Mutations in a nanobody designed against a BrnT family toxin

The target, a BrnT family toxin from Pseudomonadota: MELEYDHDKDVRNLAKHGVSLAEASRLESDTLLAWEDRRKHYGEPRMAGLALMNDRLYSVVHVERGARRRIISLRKANRREVNRYASEN

The starting binder, a 120-residue nanobody: EVQLLESGGGEVQPGGSLRLSCAASGFTVSDYFMSWYRQAPGKQREWVSVILISGSTSYAESVKGRFTISRDNAKNTLYLQMSSLRAEDTAVYYCARVSSEGSQLTPDSWGQGTLVTVKP

The site includes helical target residues such as Asp30, Thr31, Val82, Tyr85 and Ala86, and the loop residues Glu28, Asn54, Asp55 and Asn89. The nanobody meets it with its framework and its three binding loops, CDR1 to CDR3. Numbering is sequential along each chain, with no antibody scheme. Every structure and effect on binding here is a computed estimate, and none has been measured.

Step 1 combines p.Phe33Leu and p.Ser54Leu. In CDR1, Phe33 rests against target Tyr85, Ala86 and Asn89, while Ser54 in CDR2 shares a backbone hydrogen bond with Asn89. After these mutations, predicted affinity is lower than at the start. The variant cannot be placed reliably. Losing the aromatic ring may matter, but either mutation could be responsible.

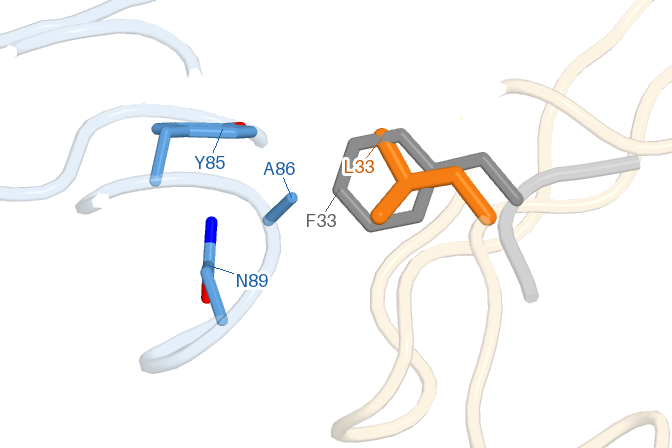
Binder p.Phe33Leu, with the old side chain gray, the new one orange, and target Tyr85, Ala86 and Asn89 blue. Each close-up shows one of several predicted models, with close polar atoms joined by dashes; only those that persist from model to model count as bonds in the text.

Step 2, p.Leu52Trp, replaces a CDR2 leucine that touches target Thr31 and Tyr85. This variant is predicted to bind less tightly than the starting design. Its pose is uncertain, though tryptophan may simply be too bulky here.

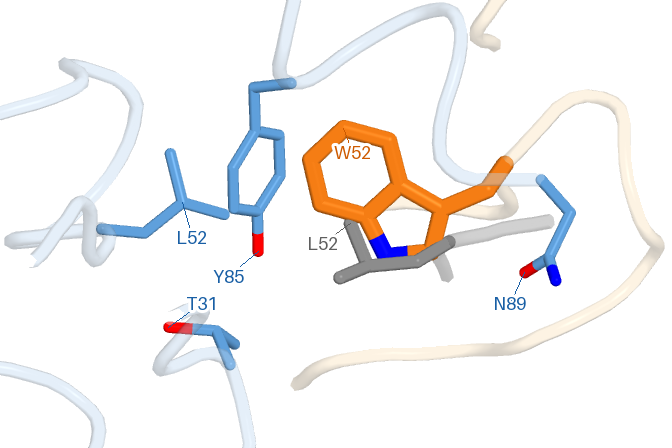
Binder p.Leu52Trp with target Thr31, Leu52, Tyr85 and Asn89.

Step 3, p.Ser56Gly, removes a CDR2 side chain that hydrogen-bonds to the backbone of target Asp30. The likely effect is that binding gets neither stronger nor weaker, so the start is retained. Glycine only grazes Asp30 and Thr31, while binder Ser58 gains contact with target Leu52 and a bond to the Asn54 backbone. The original bond seems dispensable or compensated.

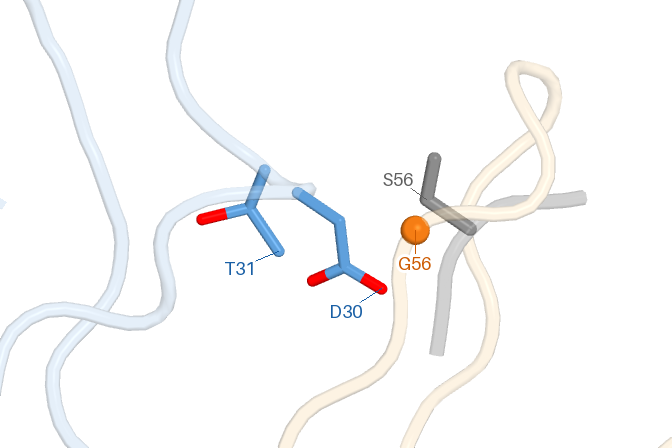
Binder p.Ser56Gly with target Asp30 and Thr31.

Step 4, p.Ser58Arg, alters a CDR2 serine lying against target Glu28. Within the binder, this change decreases predicted affinity. No dependable pose emerges. A positive charge looks attractive beside glutamate, but arginine may not have room.

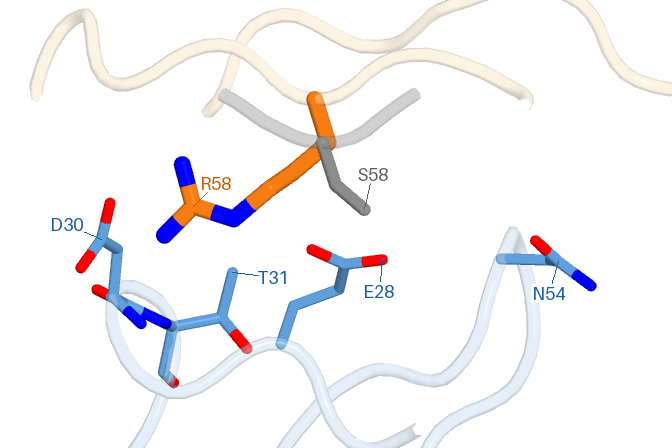
Binder p.Ser58Arg with target Glu28, Asp30, Thr31 and Asn54.

Step 5 applies p.Ser56Asp and p.Ser58Glu to the serines that meet target Asp30 and Glu28, respectively. After both mutations, computed affinity is lower. The placement is unreliable, but repulsion between the added carboxylates and this acidic patch is plausible.

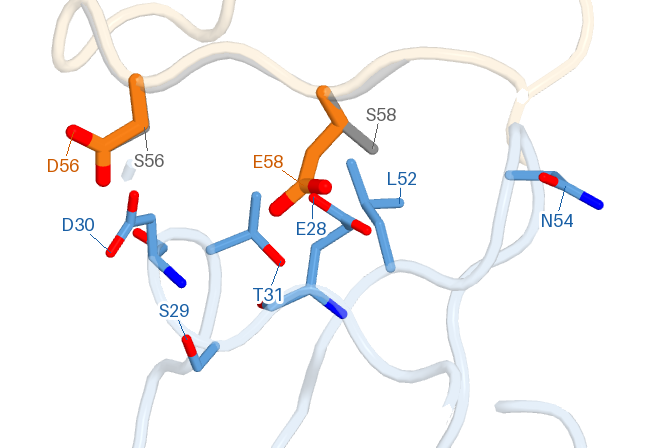
Binder p.Ser56Asp and p.Ser58Glu, laid onto the earlier design's pose, with target Glu28, Ser29, Asp30, Thr31, Leu52 and Asn54.

Step 6 pairs p.Ser58Arg, beside target Glu28, with p.Leu105Ile in CDR3, where leucine touches target Val82. The variant is expected to bind less tightly than the start. Its contacts are uncertain, and because the arginine is unfavorable alone, we learn little about the isoleucine.

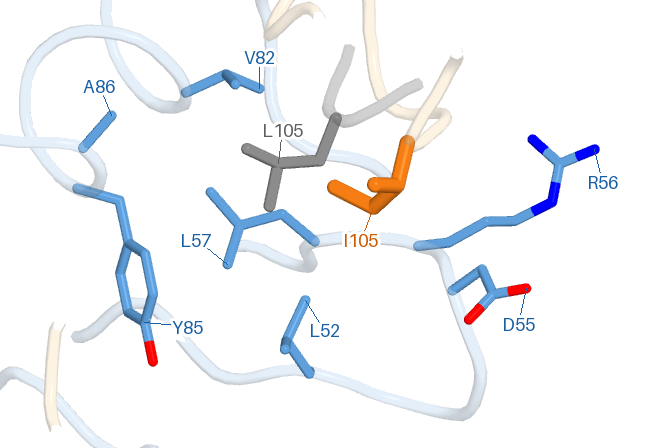
Binder p.Leu105Ile with target Leu52, Asp55, Arg56, Leu57, Val82, Tyr85 and Ala86.

Step 7 brings p.Ser54Tyr and p.Ser58Lys, replacing the serine whose backbone bonds to target Asn89 and the one beside target Glu28. The predicted effect is weaker binding. Without a trustworthy pose the cause stays open, although lysine, like arginine, could crowd position 58.

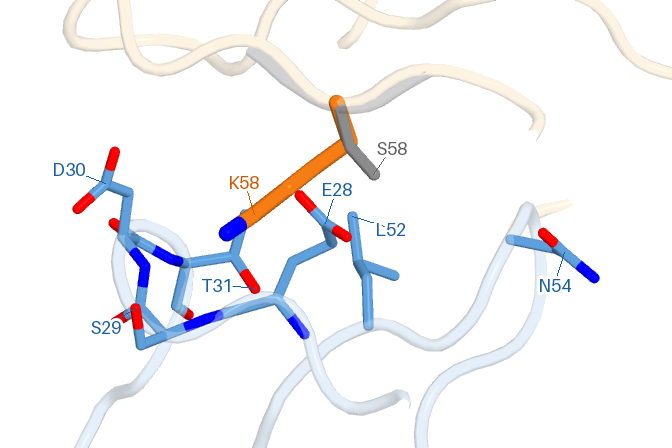
Binder p.Ser58Lys, laid onto the earlier design's pose, with target Glu28, Ser29, Asp30, Thr31, Leu52 and Asn54.

Step 8, p.Ser100Thr, changes a CDR3 serine that only brushes target Asn83 and Ala86. The change increases modelled affinity and gives a new best design so far. Thr100 settles against Ala86, suggesting that its extra methyl group fills a small gap beside a nonpolar surface.

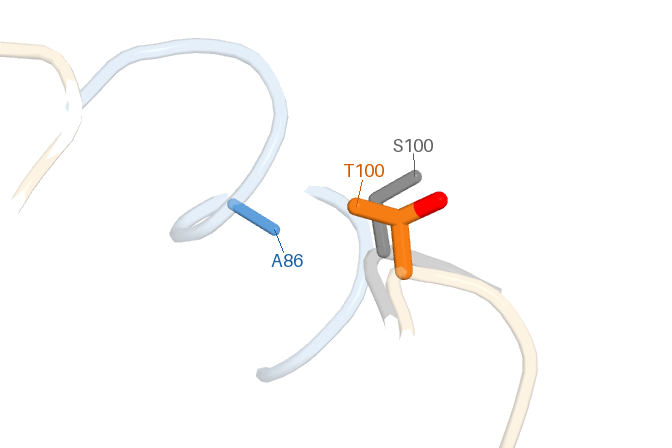
Binder p.Ser100Thr with target Ala86.

Step 9 adds p.Phe33Met and p.Ser103His to that design. Phe33 lies against target Tyr85, Ala86 and Asn89, and Ser103 in CDR3 against target Arg79. After these mutations, predicted affinity is far lower, and neither is kept. The pose is unresolved. Flexible methionine may replace a flat ring poorly, or histidine may fit badly beside the arginine.

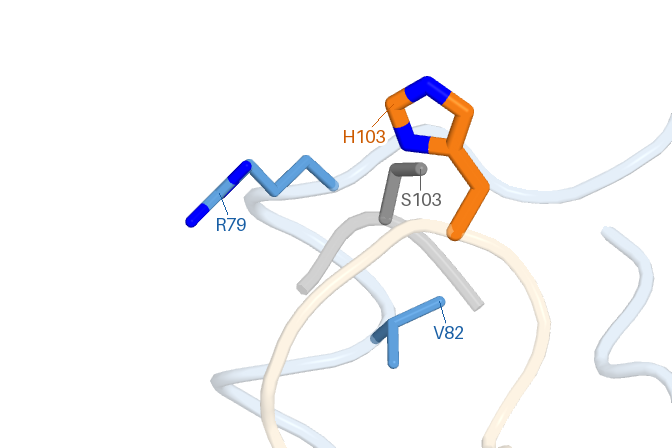
Binder p.Ser103His with target Arg79 and Val82.

Step 10, p.Ser56Ile, returns to the serine bonded to the backbone of target Asp30. This variant is predicted to bind far more tightly than the best design so far, and it takes over. Ile56 now covers target Thr31, which binder Leu52 no longer touches. Since glycine makes no difference here, the gain probably comes from added nonpolar packing, for which threonine offers a methyl group.

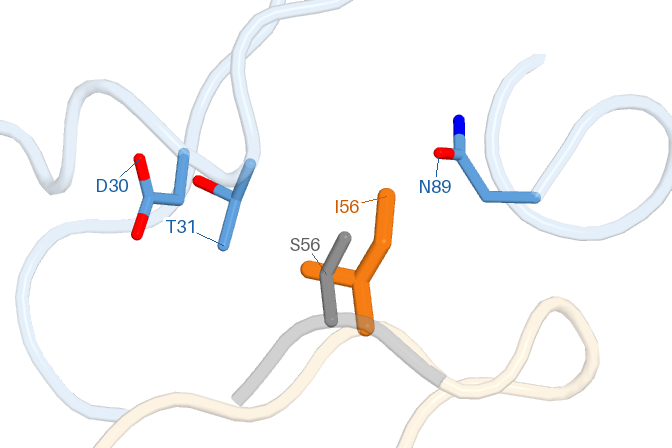
Binder p.Ser56Ile with target Asp30, Thr31 and Asn89.

Step 11, p.Ile53Trp, changes a CDR2 residue whose backbone hydrogen-bonds to that of target Asn89. The expected effect is much weaker binding, so isoleucine stays. There is no reliable pose. A backbone bond depends on loop shape, which a large side chain could disturb.

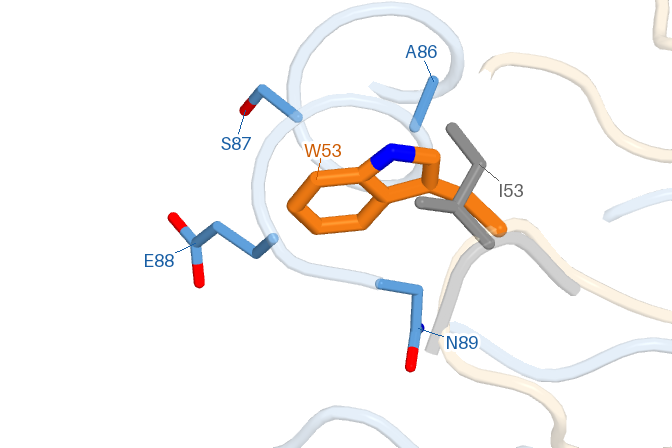
Binder p.Ile53Trp with target Ala86, Ser87, Glu88 and Asn89.

Step 12, p.Leu52Ser, replaces the binder leucine now lying against target Tyr85 and Asn89. The change greatly decreases predicted affinity and is dropped. Serine bonds to the Asn89 backbone, and binder Gln104 gains contact with target Arg56. Apparently neither repays the lost hydrophobic packing against tyrosine.

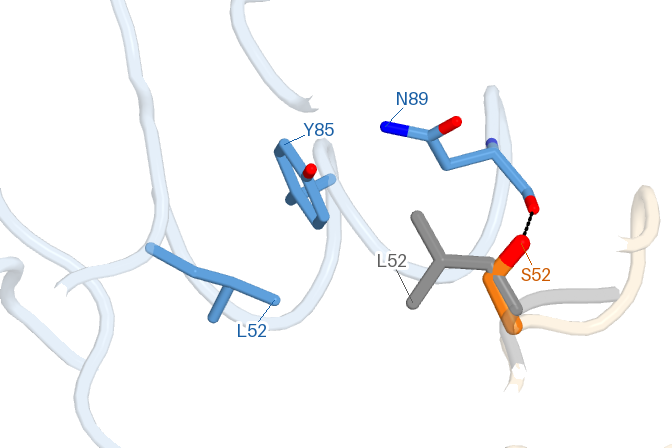
Binder p.Leu52Ser with target Leu52, Tyr85 and Asn89.

Step 13 combines p.Phe33Trp and p.Ser103Gly. Phe33 contacts target Tyr85, Ala86 and Asn89, while Ser103 now only skims target Ala77, Asn78, Arg79 and Val82. After these mutations, computed affinity is higher, and both join Thr100 and Ile56 in the best design so far.

Trp33 presses against target Leu52, Tyr85 and Asn89 and hydrogen-bonds to the Asn89 backbone. The Gly103 backbone bonds to target Asn83, and the side chain of binder Ser54 moves its bond from the backbone of Asn89 to its side chain. Tryptophan offers a broader ring and a hydrogen-bond donor, and glycine may let CDR3 bend closer, but their contributions cannot be separated.

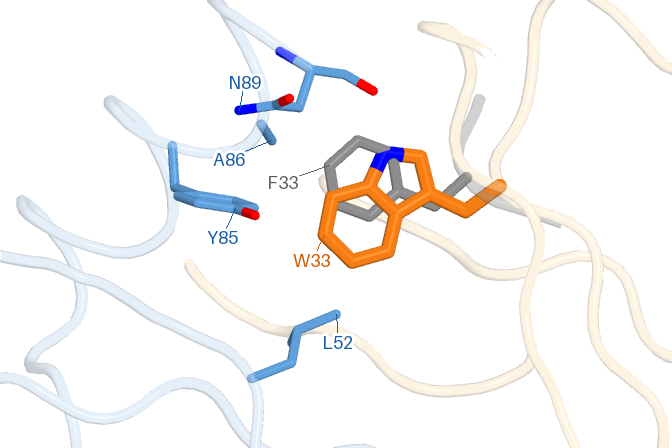
Binder p.Phe33Trp with target Leu52, Tyr85, Ala86 and Asn89.

Step 14, p.Ser58Asn, replaces a serine that now both touches and hydrogen-bonds to target Glu28. The variant is predicted to bind less tightly than the best design so far and is set aside. Asparagine still touches Glu28 but bonds to the backbone of target Asn54 instead, and binder Trp33 loses its packing against Asn89. Even modest extra bulk may shift the interface.

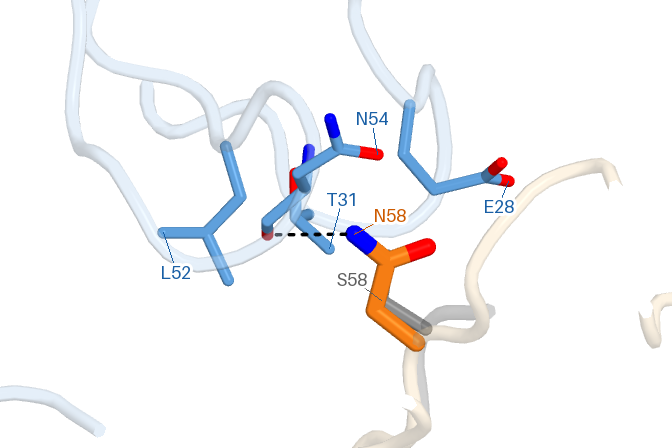
Binder p.Ser58Asn with target Glu28, Thr31, Leu52 and Asn54.

Step 15, p.Leu52Ile, swaps the binder leucine touching target Tyr85 and Asn89 for its isomer. The modelled effect is much weaker binding, so leucine stays. Isoleucine keeps only Asn89, binder Trp33 loses packing against target Leu52 and Asn89, and framework Tyr37 loses its bond to target Asp55. Binder Gly102, Gly103 and Gln104 gain hydrogen bonds to target Arg56, Leu57 and Asp55, respectively. Branching nearer the backbone seems to rearrange the interface at a cost these bonds cannot cover.

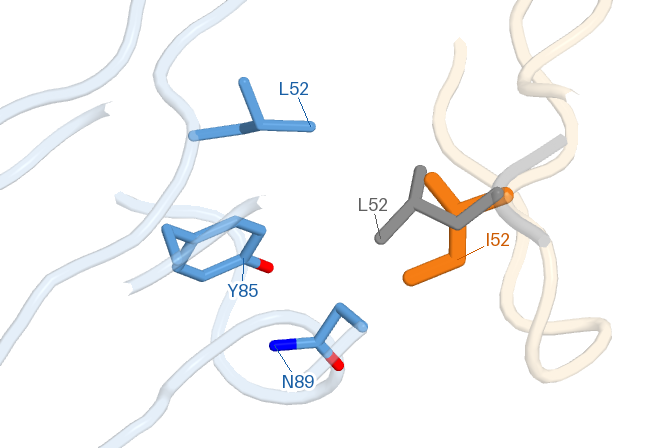
Binder p.Leu52Ile with target Leu52, Tyr85 and Asn89.

Step 16, p.Gln104Phe, alters a CDR3 glutamine that scarcely reaches target Val82. The change leaves predicted affinity about where it was and is not kept. The ring leans on target Arg79, perhaps too peripheral a contact to matter.

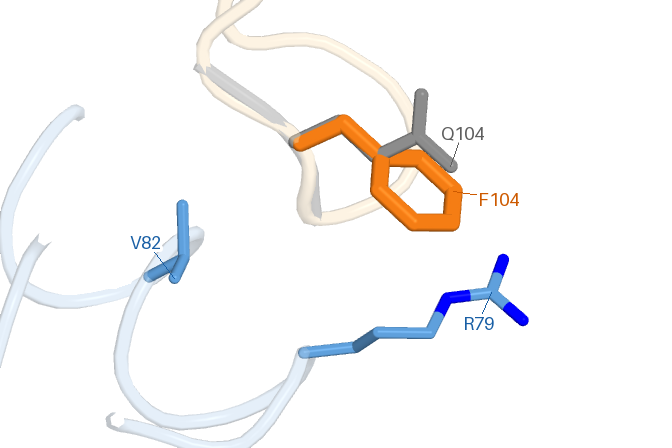
Binder p.Gln104Phe with target Arg79 and Val82.

Step 17, p.Tyr59Arg, replaces a CDR2 tyrosine in faint contact with target Glu28. After this mutation, computed affinity is about the same, and tyrosine stays. Arg59 forms a salt bridge with Glu28 and binder Ile56 reaches target Asp30, but Glu28 loses its hydrogen bond to binder Ser58 and its salt bridge to framework Lys64. The glutamate appears merely to trade partners.

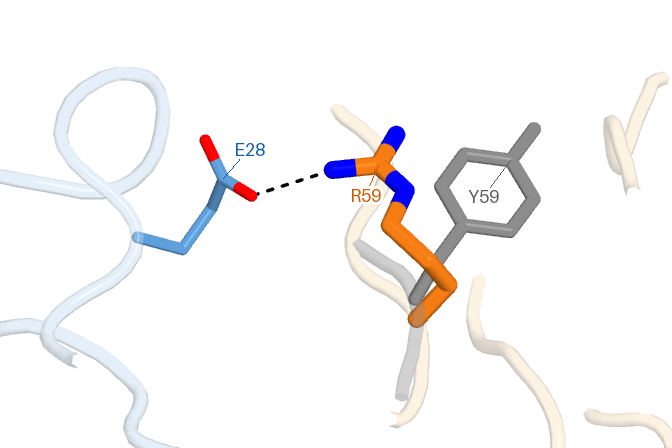
Binder p.Tyr59Arg with target Glu28.

Step 18 pairs p.Ile53Tyr with p.Ser58Asn. Ile53 shares a backbone bond with target Asn89, and Ser58 bonds to target Glu28. This variant is predicted to bind far less tightly than the best design so far and is dropped. Tyr53 keeps the backbone bond and touches target Ala86 and Asn89, while Asn58 again bonds to the backbone of target Asn54. However, binder Trp33 loses packing against Asn89, binder Leu52 leaves Tyr85, and binder Ser54 loses its bond to the Asn89 side chain. The decline exceeds that with asparagine alone, suggesting that tyrosine adds a penalty by displacing its neighbors.

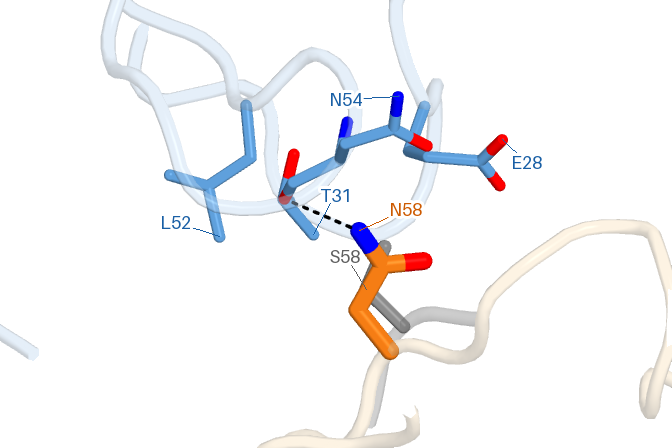
Binder p.Ser58Asn in the double variant, with target Glu28, Thr31, Leu52 and Asn54.

Step 19, p.Ser58Asp, again changes the serine bonded to target Glu28. The predicted effect is much weaker binding, so serine stays. Aspartate touches target Glu28 and Thr31, bringing two negative charges together, and binder Ser54 loses its bond to the Asn89 side chain. Repulsion probably explains why it fares worse than the similarly sized asparagine.

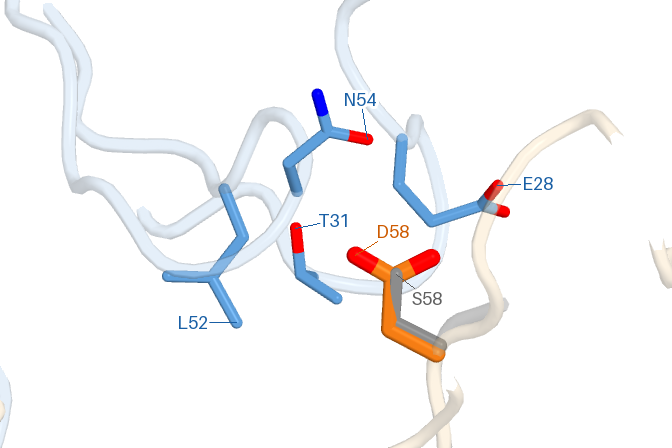
Binder p.Ser58Asp with target Glu28, Thr31, Leu52 and Asn54.

The best design overall comes from step 13 and is predicted to bind far more tightly than the start. It carries p.Phe33Trp, p.Ser56Ile, p.Ser100Thr and p.Ser103Gly.

Its sequence: EVQLLESGGGEVQPGGSLRLSCAASGFTVSDYWMSWYRQAPGKQREWVSVILISGITSYAESVKGRFTISRDNAKNTLYLQMSSLRAEDTAVYYCARVSTEGGQLTPDSWGQGTLVTVKP

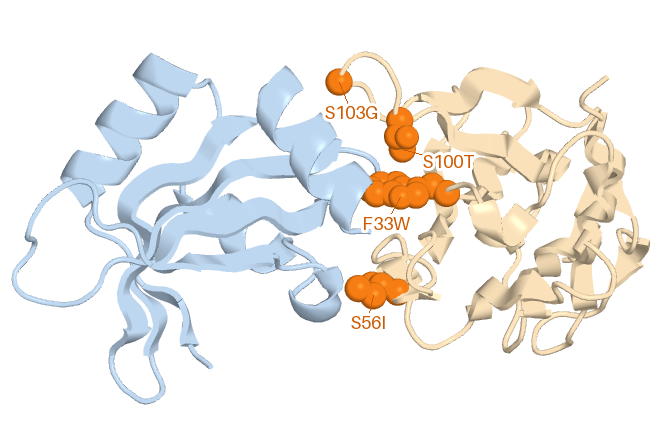
The whole final complex, with the target pale blue, the binder pale orange and the side chains that differ from the start as orange spheres.

Against this target, the predictions favor close packing around its Tyr85 and Asn89. That means leucine at binder position 52 and an aromatic residue at 33, with tryptophan doing best, though tested only alongside Gly103. The backbones of binder residues 53 and 54 hold Asn89. Nonpolar isoleucine at 56 suits target Thr31, and threonine at 100 suits target Ala86. Beside target Glu28, a small, neutral serine is preferred at 58. Binder Tyr37, Trp47, Lys64 and Leu105 complete the modelled interface, though none is varied alone.

The predictions disfavor enlarging, shrinking or rebranching binder Leu52, placing large rings at 53, and putting larger or charged residues at 58, especially aspartate. New contacts at 59 and 104 bring no clear gain, and extra hydrogen bonds do not appear to make up for lost packing against target Tyr85.